The binder covered a largely polar surface of Repressor protein CI, made of helices and their connecting loops, with basic side chains toward its edges.

Target sequence: MTNKISFAMRLKKLREQKKLNQTELANLLEVSNGSISKWERGDRQPDYETLERIADIFNVTIDYLLGRSDAKYKSDDSQMSFSTPQEALSFILKQEMVADFGGYDLENMSDDEIMEMADDIADMLKIISRKHK

Starting binder, a 94-residue minibinder: SLEDAYDVYVDKMTNADGNVVANVTLFDKEDDDVYVIYEFTKAPDGTLSAAVRTSEEKLNDFTDLPVDVSLFADLPDMSDEELAALAFKLLAAQ

A model of the two together, with the target as the first chain:
Amino acid sequence: MTNKISFAMRLKKLREQKKLNQTELANLLEVSNGSISKWERGDRQPDYETLERIADIFNVTIDYLLGRSDAKYKSDDSQMSFSTPQEALSFILKQEMVADFGGYDLENMSDDEIMEMADDIADMLKIISRKHK
Amino acid sequence: SLEDAYDVYVDKMTNADGNVVANVTLFDKEDDDVYVIYEFTKAPDGTLSAAVRTSEEKLNDFTDLPVDVSLFADLPDMSDEELAALAFKLLAAQ
């Protein structure tokens, strides 16, 4: 399987899981929606800088995007240790489980509550990761 | 025929707002940097709309397309082949 075909399939799946249409993803990436269609058709692959931005948006590794690995997460214990509420909030907003469950009232949470929530989510992910190794 | 000049990519999904959105991209076979995109939308309340963008337009800047919305009233159930045919019908009418 070529990198272009694996990327096309994984990009489409990730976009649909986030419930983003092609135009919405294109706007997030600041690319044309024609580029999204080319990538999802399997004809082209984005440059490395754009791959990094896609990986960051979906919180996946570049190796996963390219079909080199089935390991989806950027699992790094140092990135699950948060120094500031802004880091913790960014981590929370990237988690698919928060988006899927909806309804966390982040606007009314204190900095301490945001830090605690991020730690709890990180602990759950560590448990899940250990069970599936 | 017109269909012979283009490669087609169809994407249909339901976005976070509950809109069913179909993007039909018609790529020029000789230059895939030249394309037309038709976007068909059915809102949760049943409102139907269509828009078009060419590769020459500003980035992702769709123009509303005044079309008979009955042509895609059944958008959630339309096949890729039906959506491609609709896009080619609209392209031929320009």
């Amino acid at each position: 399987m070529t990198n272009k075909i694996s990327f096309a399939m994984r990009l489409k799946k990730l976009r649909e899981q986030k419930k983003l249409n092609q135009t919405e993803l294109a706007n997030l990436l600041e690319v044309s929606n024609g580029s999204i269609s080319k990538w999802e058709r399997g004809d082209r692959q984005p440059d490395y800088e754009t791959l990094e931005r896609i990986a960051d948006i979906f919180n996946v590794t570049i190796d996963y995007l390219l079909g080199r690995s089935d390991a989806k997460y950027k699992s790094d214990d140092s990135q699950m240790s948060f120094s500031t509420p802004q880091e913790a909030l960014s981590f929370i907003l990237k988690q698919e489980m928060v988006a899927d469950f909806g309804g966390y009232d982040l606007e009314n949470m204190s900095d301490d509550e945001i830090m605690e929530m991020a730690d709890d989510i990180a602990d759950m992910l560590k448990i899940i990761s250990r069970k599936h190794k | 025929s017109l269909e012979d000049a283009y490669d087609v990519y169809v994407d249909k999904m339901t976005n976070a707002d509950g809109n069913v959105v179909a993007n039909v991209t018609l790529f020029d076979k000789e230059d895939d940097d030249v394309y037309v995109i038709y976007e068909f939308t059915k809102a949760p309340d049943g409102t139907l709309s269509a828009a078009v963008r060419t590769s020459e337009e500003k980035l992702n800047d769709f123009t509303d397309l005044p079309v008979d919305v009955s042509l895609f009233a059944d958008l959630p159930d339309m096949s890729d082949e039906e959506l491609a045919a609709l896009a080619f019908k609209l392209l031929a009418a320009q």

The binder's first three strands and nearby loops lay across the target from K12 to R44. All structures and outcomes were computed, with each binding verdict resting on a prediction of interface quality rather than a measurement. Every variant was built on and compared with the incumbent, the best design at that point. Changes always refer to binder residues.

## Variant 1: Y9N and D11V

On the first strand, Y9 rested against target S37, E40 and R41, while D11 formed salt bridges with target K12 and R15. Of the incumbent and this variant, the incumbent was by far the better predicted binder. The variant could not be placed reliably on the target. Loss of the aspartate's charge was a plausible cause, although Y9N may have contributed.

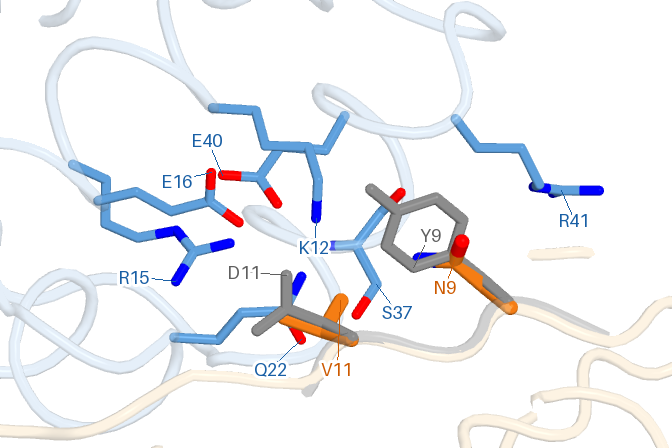
Y9N and D11V overlaid on the incumbent's pose near target K12, R15 and R41, with old side chains gray, new ones orange and target residues blue. Dashes in these pictures mark polar contacts in a single prediction; the description keeps to bonds found in a majority of the models.

## Variant 2: E39Q

E39, on the third strand, was hydrogen-bonded to target T23. With E39Q, the complex was predicted to form much less readily. Glutamine kept that bond, and binder N23 and Y35 gained others, but binder L59 lost contact with target V31 and S32. These shifts did not clearly explain so large a drop.

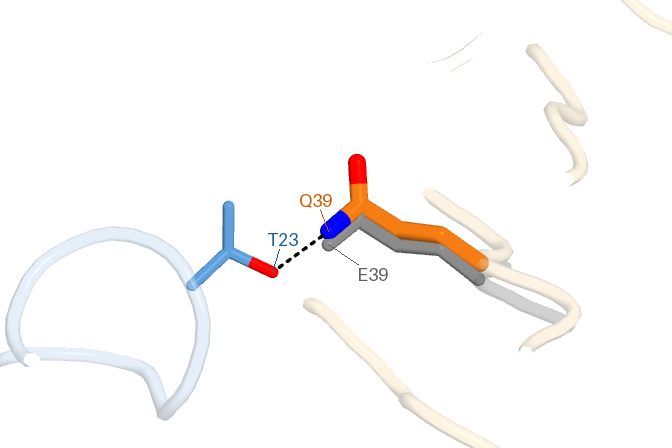
E39Q beside target T23.

## Variant 3: Y9F and D32Y

Y9F removed the hydroxyl from the ring lying against target S37, E40 and R41. D32Y replaced a loop aspartate that contacted target K38 and paired with R41 and R44. Together they produced a large loss in predicted binding, and no dependable binding mode emerged. Removing an acid from that basic patch may have been responsible, but neither change was tested alone.

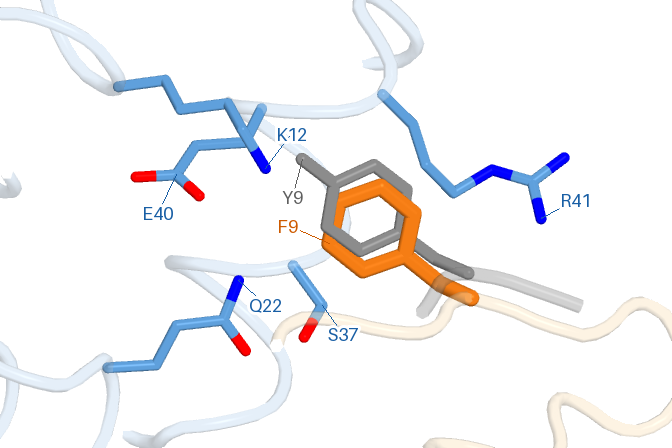
Y9F with target S37, E40 and R41.

## Variant 4: F27Q

F27, on the second strand, lay against target S37, K38 and R41. For F27Q, predicted binding was much lower. Glutamine hydrogen-bonded to target R41, but the salt bridge from binder D7 to R41 and the bond from binder T25 to target S37 disappeared. A flexible amide probably could not replace the ring's broad contact with the helix.

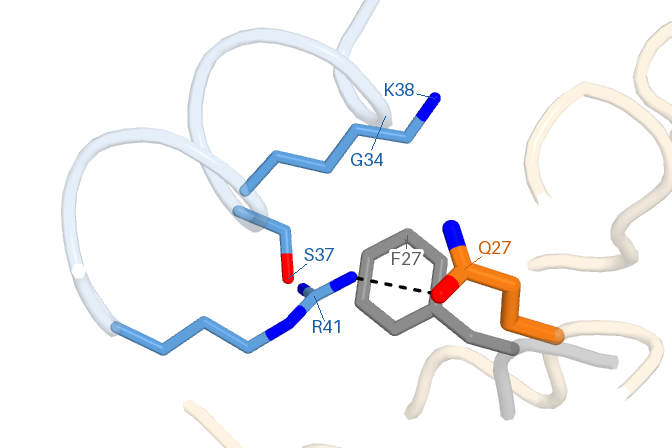
F27Q with target S37, K38 and R41.

## Variant 5: Y9W and D32L

This variant enlarged the ring beside target S37, E40 and R41 and removed the acid facing target R41 and R44. The incumbent remained the better binder in the prediction. W9 kept the tyrosine's partners, whereas L32 only lay against target D43, and binder L59 again lost target V31 and S32. The missing salt bridges were a likely, though unisolated, cause.

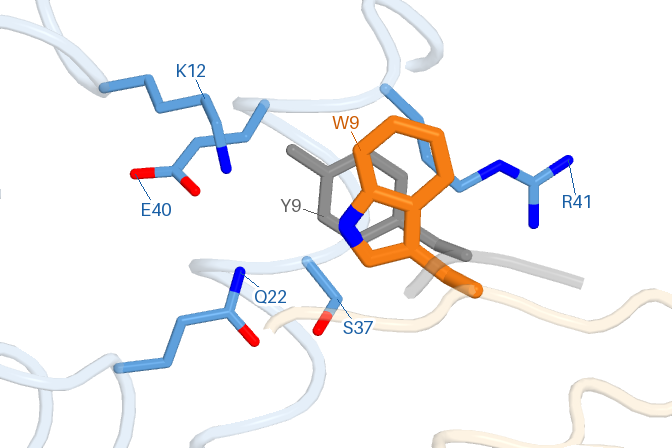
Y9W with target S37, E40 and R41.

## Variant 6: Y9T

Y9T put a small polar residue in place of the ring against target S37, E40 and R41. The complex was expected to form about as readily as before, and the incumbent was retained. T9 hydrogen-bonded to target S37 and still touched R41, suggesting that a polar contact could compensate for the ring.

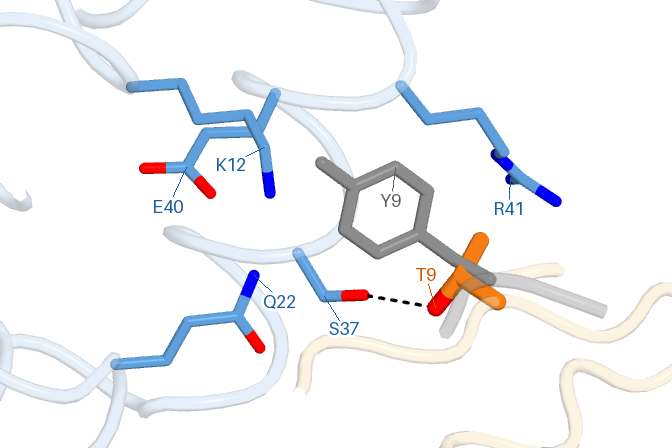
Y9T with target S37, E40 and R41.

## Variant 7: T14W and V21H

T14 only grazed target K19, and V21 sat against target N21. Introducing both changes caused a large loss in computed binding. The model found no convincing arrangement of the complex. Either larger side chain might have crowded this edge of the interface or disturbed the binder's strands.

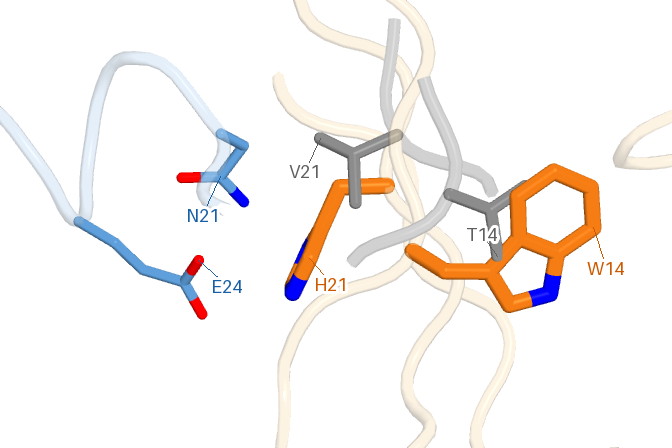
T14W and V21H near target N21 and E24.

## Variant 8: D11N and D32N

D11 paired with target K12 and R15, and D32 with target R41 and R44. For the double amide substitution, predicted binding was far lower, and the binder's position became uncertain. Asparagine nearly preserves the shape of aspartate, so the result pointed to a need for charge at one or both sites.

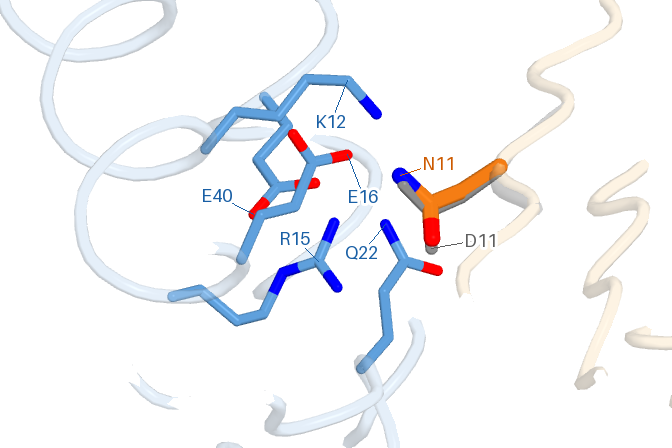
D11N overlaid on the incumbent's pose near target K12, R15 and Q22.

## Variant 9: Y9E and F27Y

Both original rings touched target S37 and R41, with Y9 also reaching E40 and F27 reaching K38. Of the two designs, the incumbent was predicted to bind far better. The variant had no trustworthy placement. Glutamate might have been repelled by target E40, or the added hydroxyl might have fitted poorly, and the two effects could not be separated.

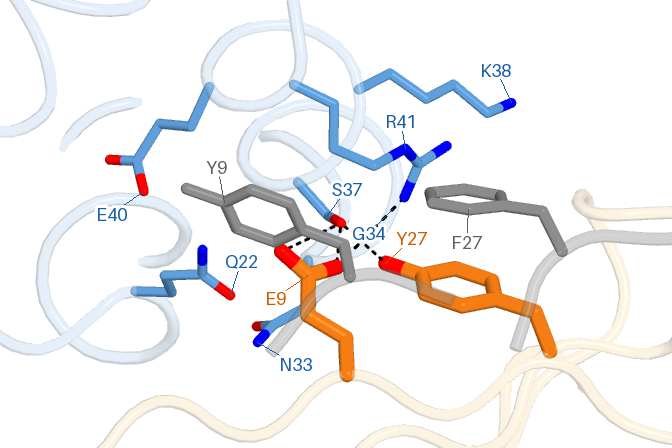
Y9E and F27Y with target S37, K38, E40 and R41.

## Variant 10: T25H

T25, on the second strand, touched and hydrogen-bonded to target S37. After T25H, the modelled complex formed much less readily. Histidine still touched S37 but bonded to target Q22 instead, and binder D7 lost its salt bridge to target R41. The ring was possibly too bulky for this central position.

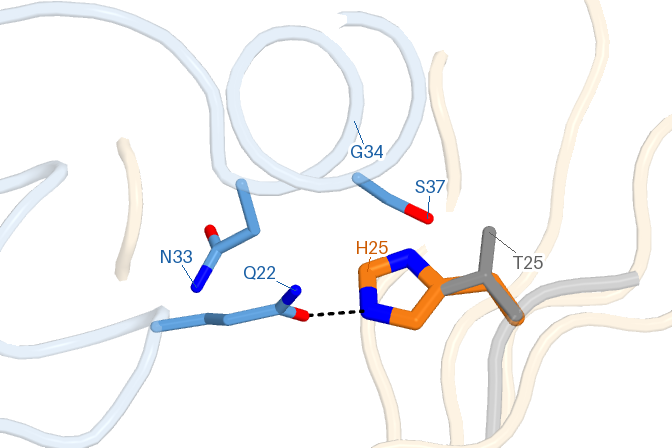
T25H with target Q22 and S37.

## Variant 11: Y9L and N23T

Y9 spanned target S37, E40 and R41, whereas binder N23 made only marginal contact with target Q22 and T23. The two changes produced a loss in predicted binding. L9 touched only S37, the new threonine merely brushed Q22, and binder D32 no longer rested against target K38. Leucine offered neither a ring nor a hydrogen-bonding group, which may have accounted for part of the loss.

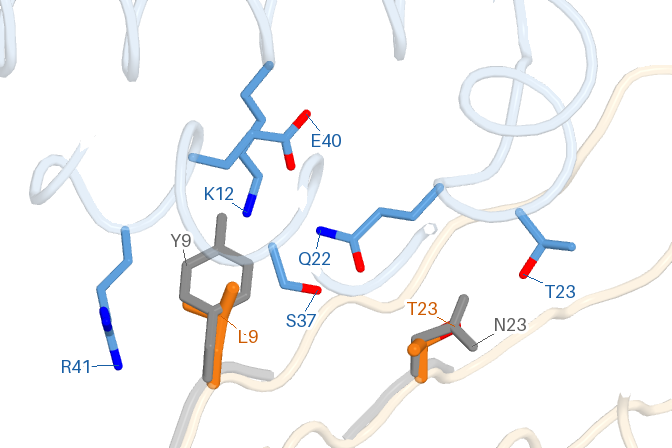
Y9L and N23T with target Q22, T23, S37 and R41.

## Variant 12: I37T

I37, on the third strand, lay against target N33. For I37T, predicted binding was higher, and the variant became the incumbent. Threonine kept the contact and added a hydrogen bond to N33. A hydroxyl on a similarly branched side chain probably suited the target's amide better than hydrocarbon alone.

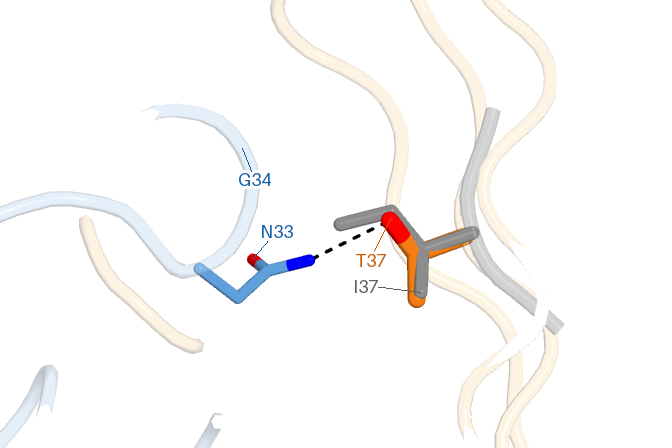
I37T with target N33 and G34.

## Variant 13: Y9D and E39Q

In the new incumbent, Y9 hydrogen-bonded to target K12 and E40 and lay against S37 and R41, while E39 still bonded to target T23. Of the two designs, the variant was the better predicted binder, and both changes were carried forward.

D9 hydrogen-bonded to target Q22 and S37 and stayed against R41. Q39 kept its bond to target T23, which binder N23 now also engaged, while binder T25 lost its bond to target S37. A short acid plausibly suited the polar site beside R41. Because E39Q alone had fared badly in the starting design, its effect may have depended on Y9D or I37T.

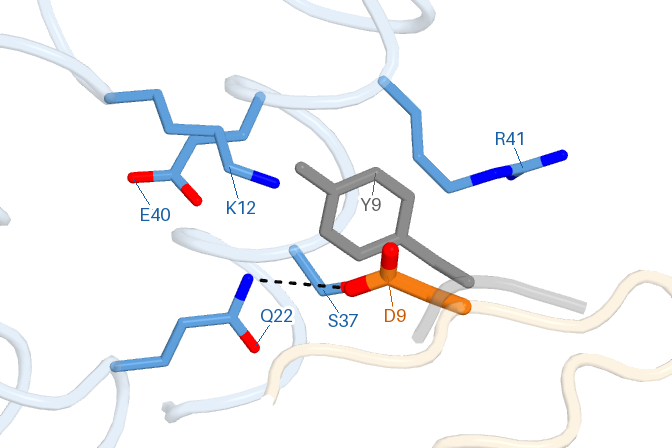
Y9D with target Q22, S37 and R41.

## Variant 14: V21A and R53H

V21 rested on target N21, and R53, on the fourth strand, hydrogen-bonded to target N33. With both changes, the complex was predicted to form less readily. Each shorter side chain hardly reached its partner, and the bonds from binder Y35 to target S32 and binder Q39 to target T23 were lost. The contacts seemed to have loosened broadly, with neither change clearly responsible.

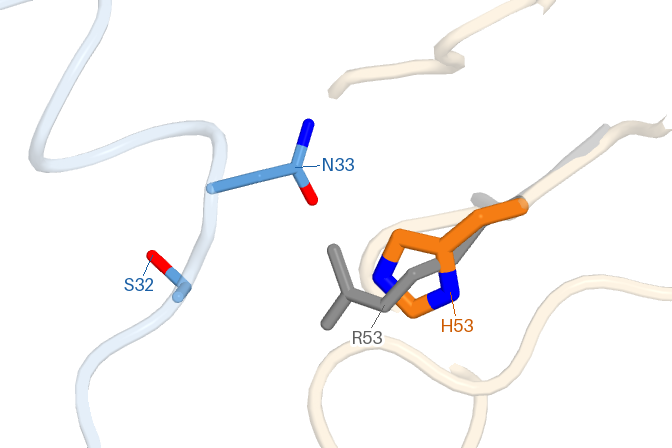
R53H with target S32 and N33.

## Variant 15: F27Q and F62R

F27 now covered target G34, S37 and K38, and F62, in a loop, lay against target T23 and N33. Replacing both rings brought a large loss in predicted binding and left the docking unresolved. This agreed with the earlier result for F27Q, so it revealed little about F62R itself.

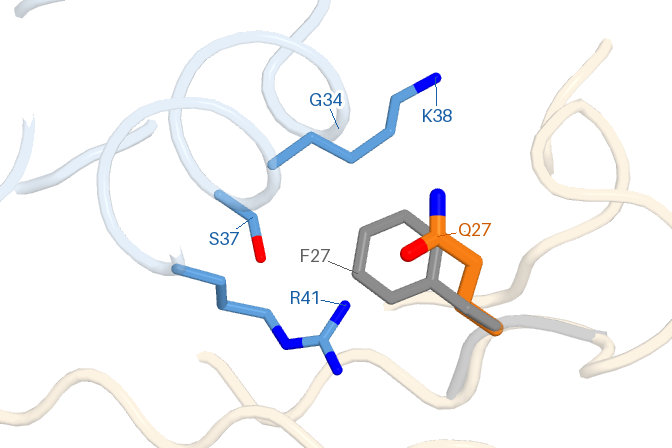
F27Q overlaid on the incumbent's pose near target G34, S37 and K38.

## Variant 16: D61V

D61 lay in a loop and had no persistent partner on the target. For D61V, computed binding was much lower, with no reliable placement of the binder. Direct contacts did not explain this. Valine may have distorted the loop that presented binder L59, N60 and F62.

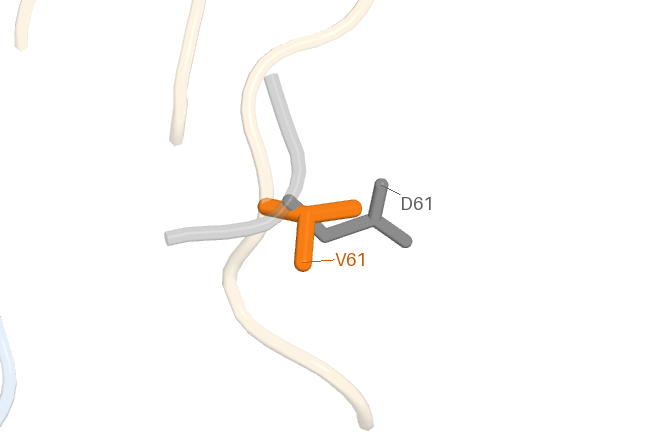
D61V overlaid on the incumbent's pose, with no target residue close enough to draw.

## Variant 17: T37Y

T37 hydrogen-bonded to target N33. Between the incumbent and T37Y, the prediction strongly favored the incumbent. Tyrosine lay against N33 but bonded to target Q22 instead, and the bonds from binder R53 to target N33 and binder N23 to target T23 were lost. The long ring probably carried its hydroxyl past the partner that threonine reached.

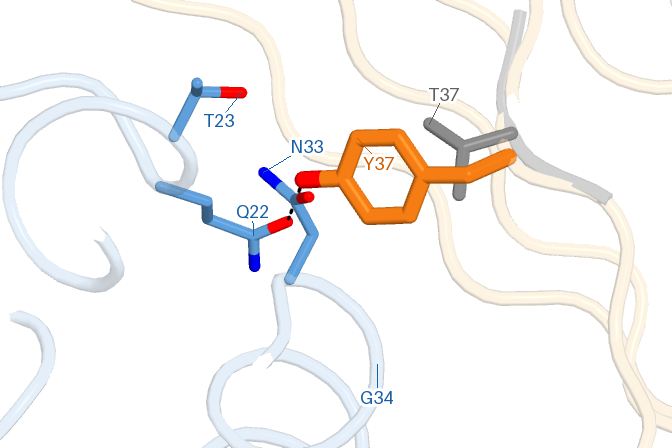
T37Y with target Q22, T23 and N33.

## Variant 18: R53Y and K58P

R53 hydrogen-bonded to target N33, while K58, in a loop, made no lasting contact with the target. With both changes, the complex was predicted to form more readily, and the variant became the incumbent. Y53 only skimmed N33 and P58 had no regular partner, but binder L59 gained contact with target E30. Proline may have stiffened the loop, or removing positive charge may have helped beside a basic surface. Neither change was isolated.

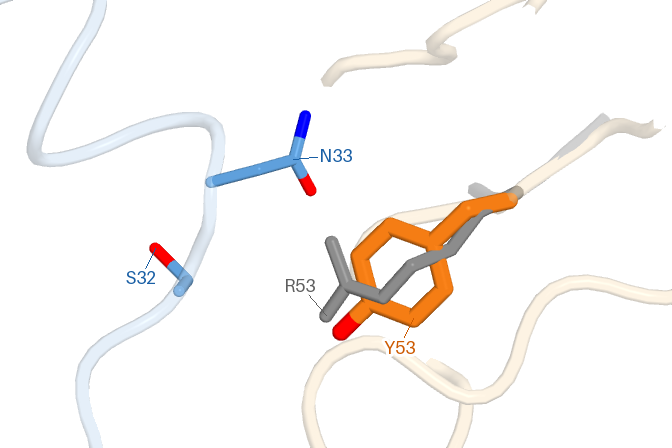
R53Y with target S32 and N33.

## Variant 19: D32K

D32 now formed salt bridges with target K38 and R44, despite lying near the acidic D43. Introduced into the incumbent, D32K produced a large loss in predicted binding. Lysine found no stable partner, and the binder moved on the target. Lost salt bridges and repulsion from the basic patch were the likely reasons, consistent with the decline of every variant lacking D32.

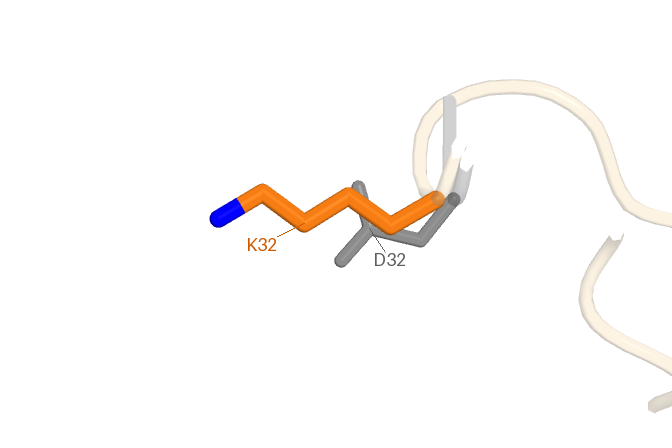
D32K with the incumbent overlaid on the new pose and no target residue close enough to draw.

## The resulting design and the target's preferences

The best design carried Y9D, I37T, E39Q, R53Y and K58P. It was predicted to bind far better than the starting design, with a confidently modelled interface.

Final sequence: SLEDAYDVDVDKMTNADGNVVANVTLFDKEDDDVYVTYQFTKAPDGTLSAAVYTSEEPLNDFTDLPVDVSLFADLPDMSDEELAALAFKLLAAQ

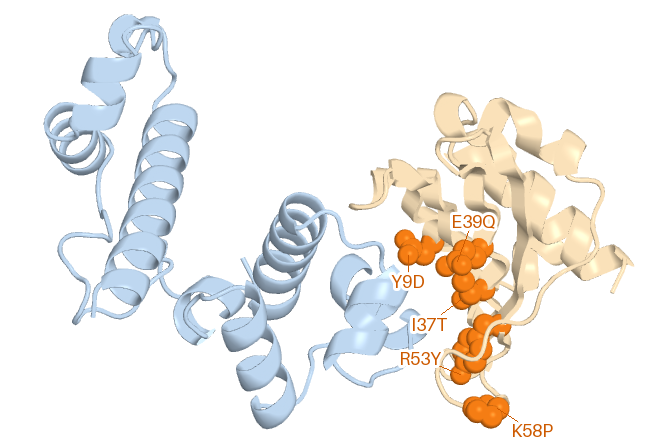
The final complex, with the target pale blue, the binder pale orange and side chains that differ from the start as orange spheres.

The predictions favored acids facing the target's basic patches: binder D11 opposite K12 and R15, and binder D32, alongside the untested D33, opposite K38 and R44. In the polar center they favored compact hydrogen-bonding residues, with threonine at binder position 37 facing target N33. At position 9, facing target Q22 and S37, threonine was tolerated and aspartate succeeded in combination with Q39.

Binder F27 supplied the preferred nonpolar cover over target G34, S37 and K38. Binder M13, V21, Y35, L59, N60 and F62 completed the modelled interface, although none was changed alone. Y53 and P58 were favored as a pair.

The predictions argued against neutralizing or reversing the anchoring acids, replacing F27 with glutamine, placing bulky rings at binder positions 25 or 37, and substituting valine for D61, even though that residue made no sustained contact with the target.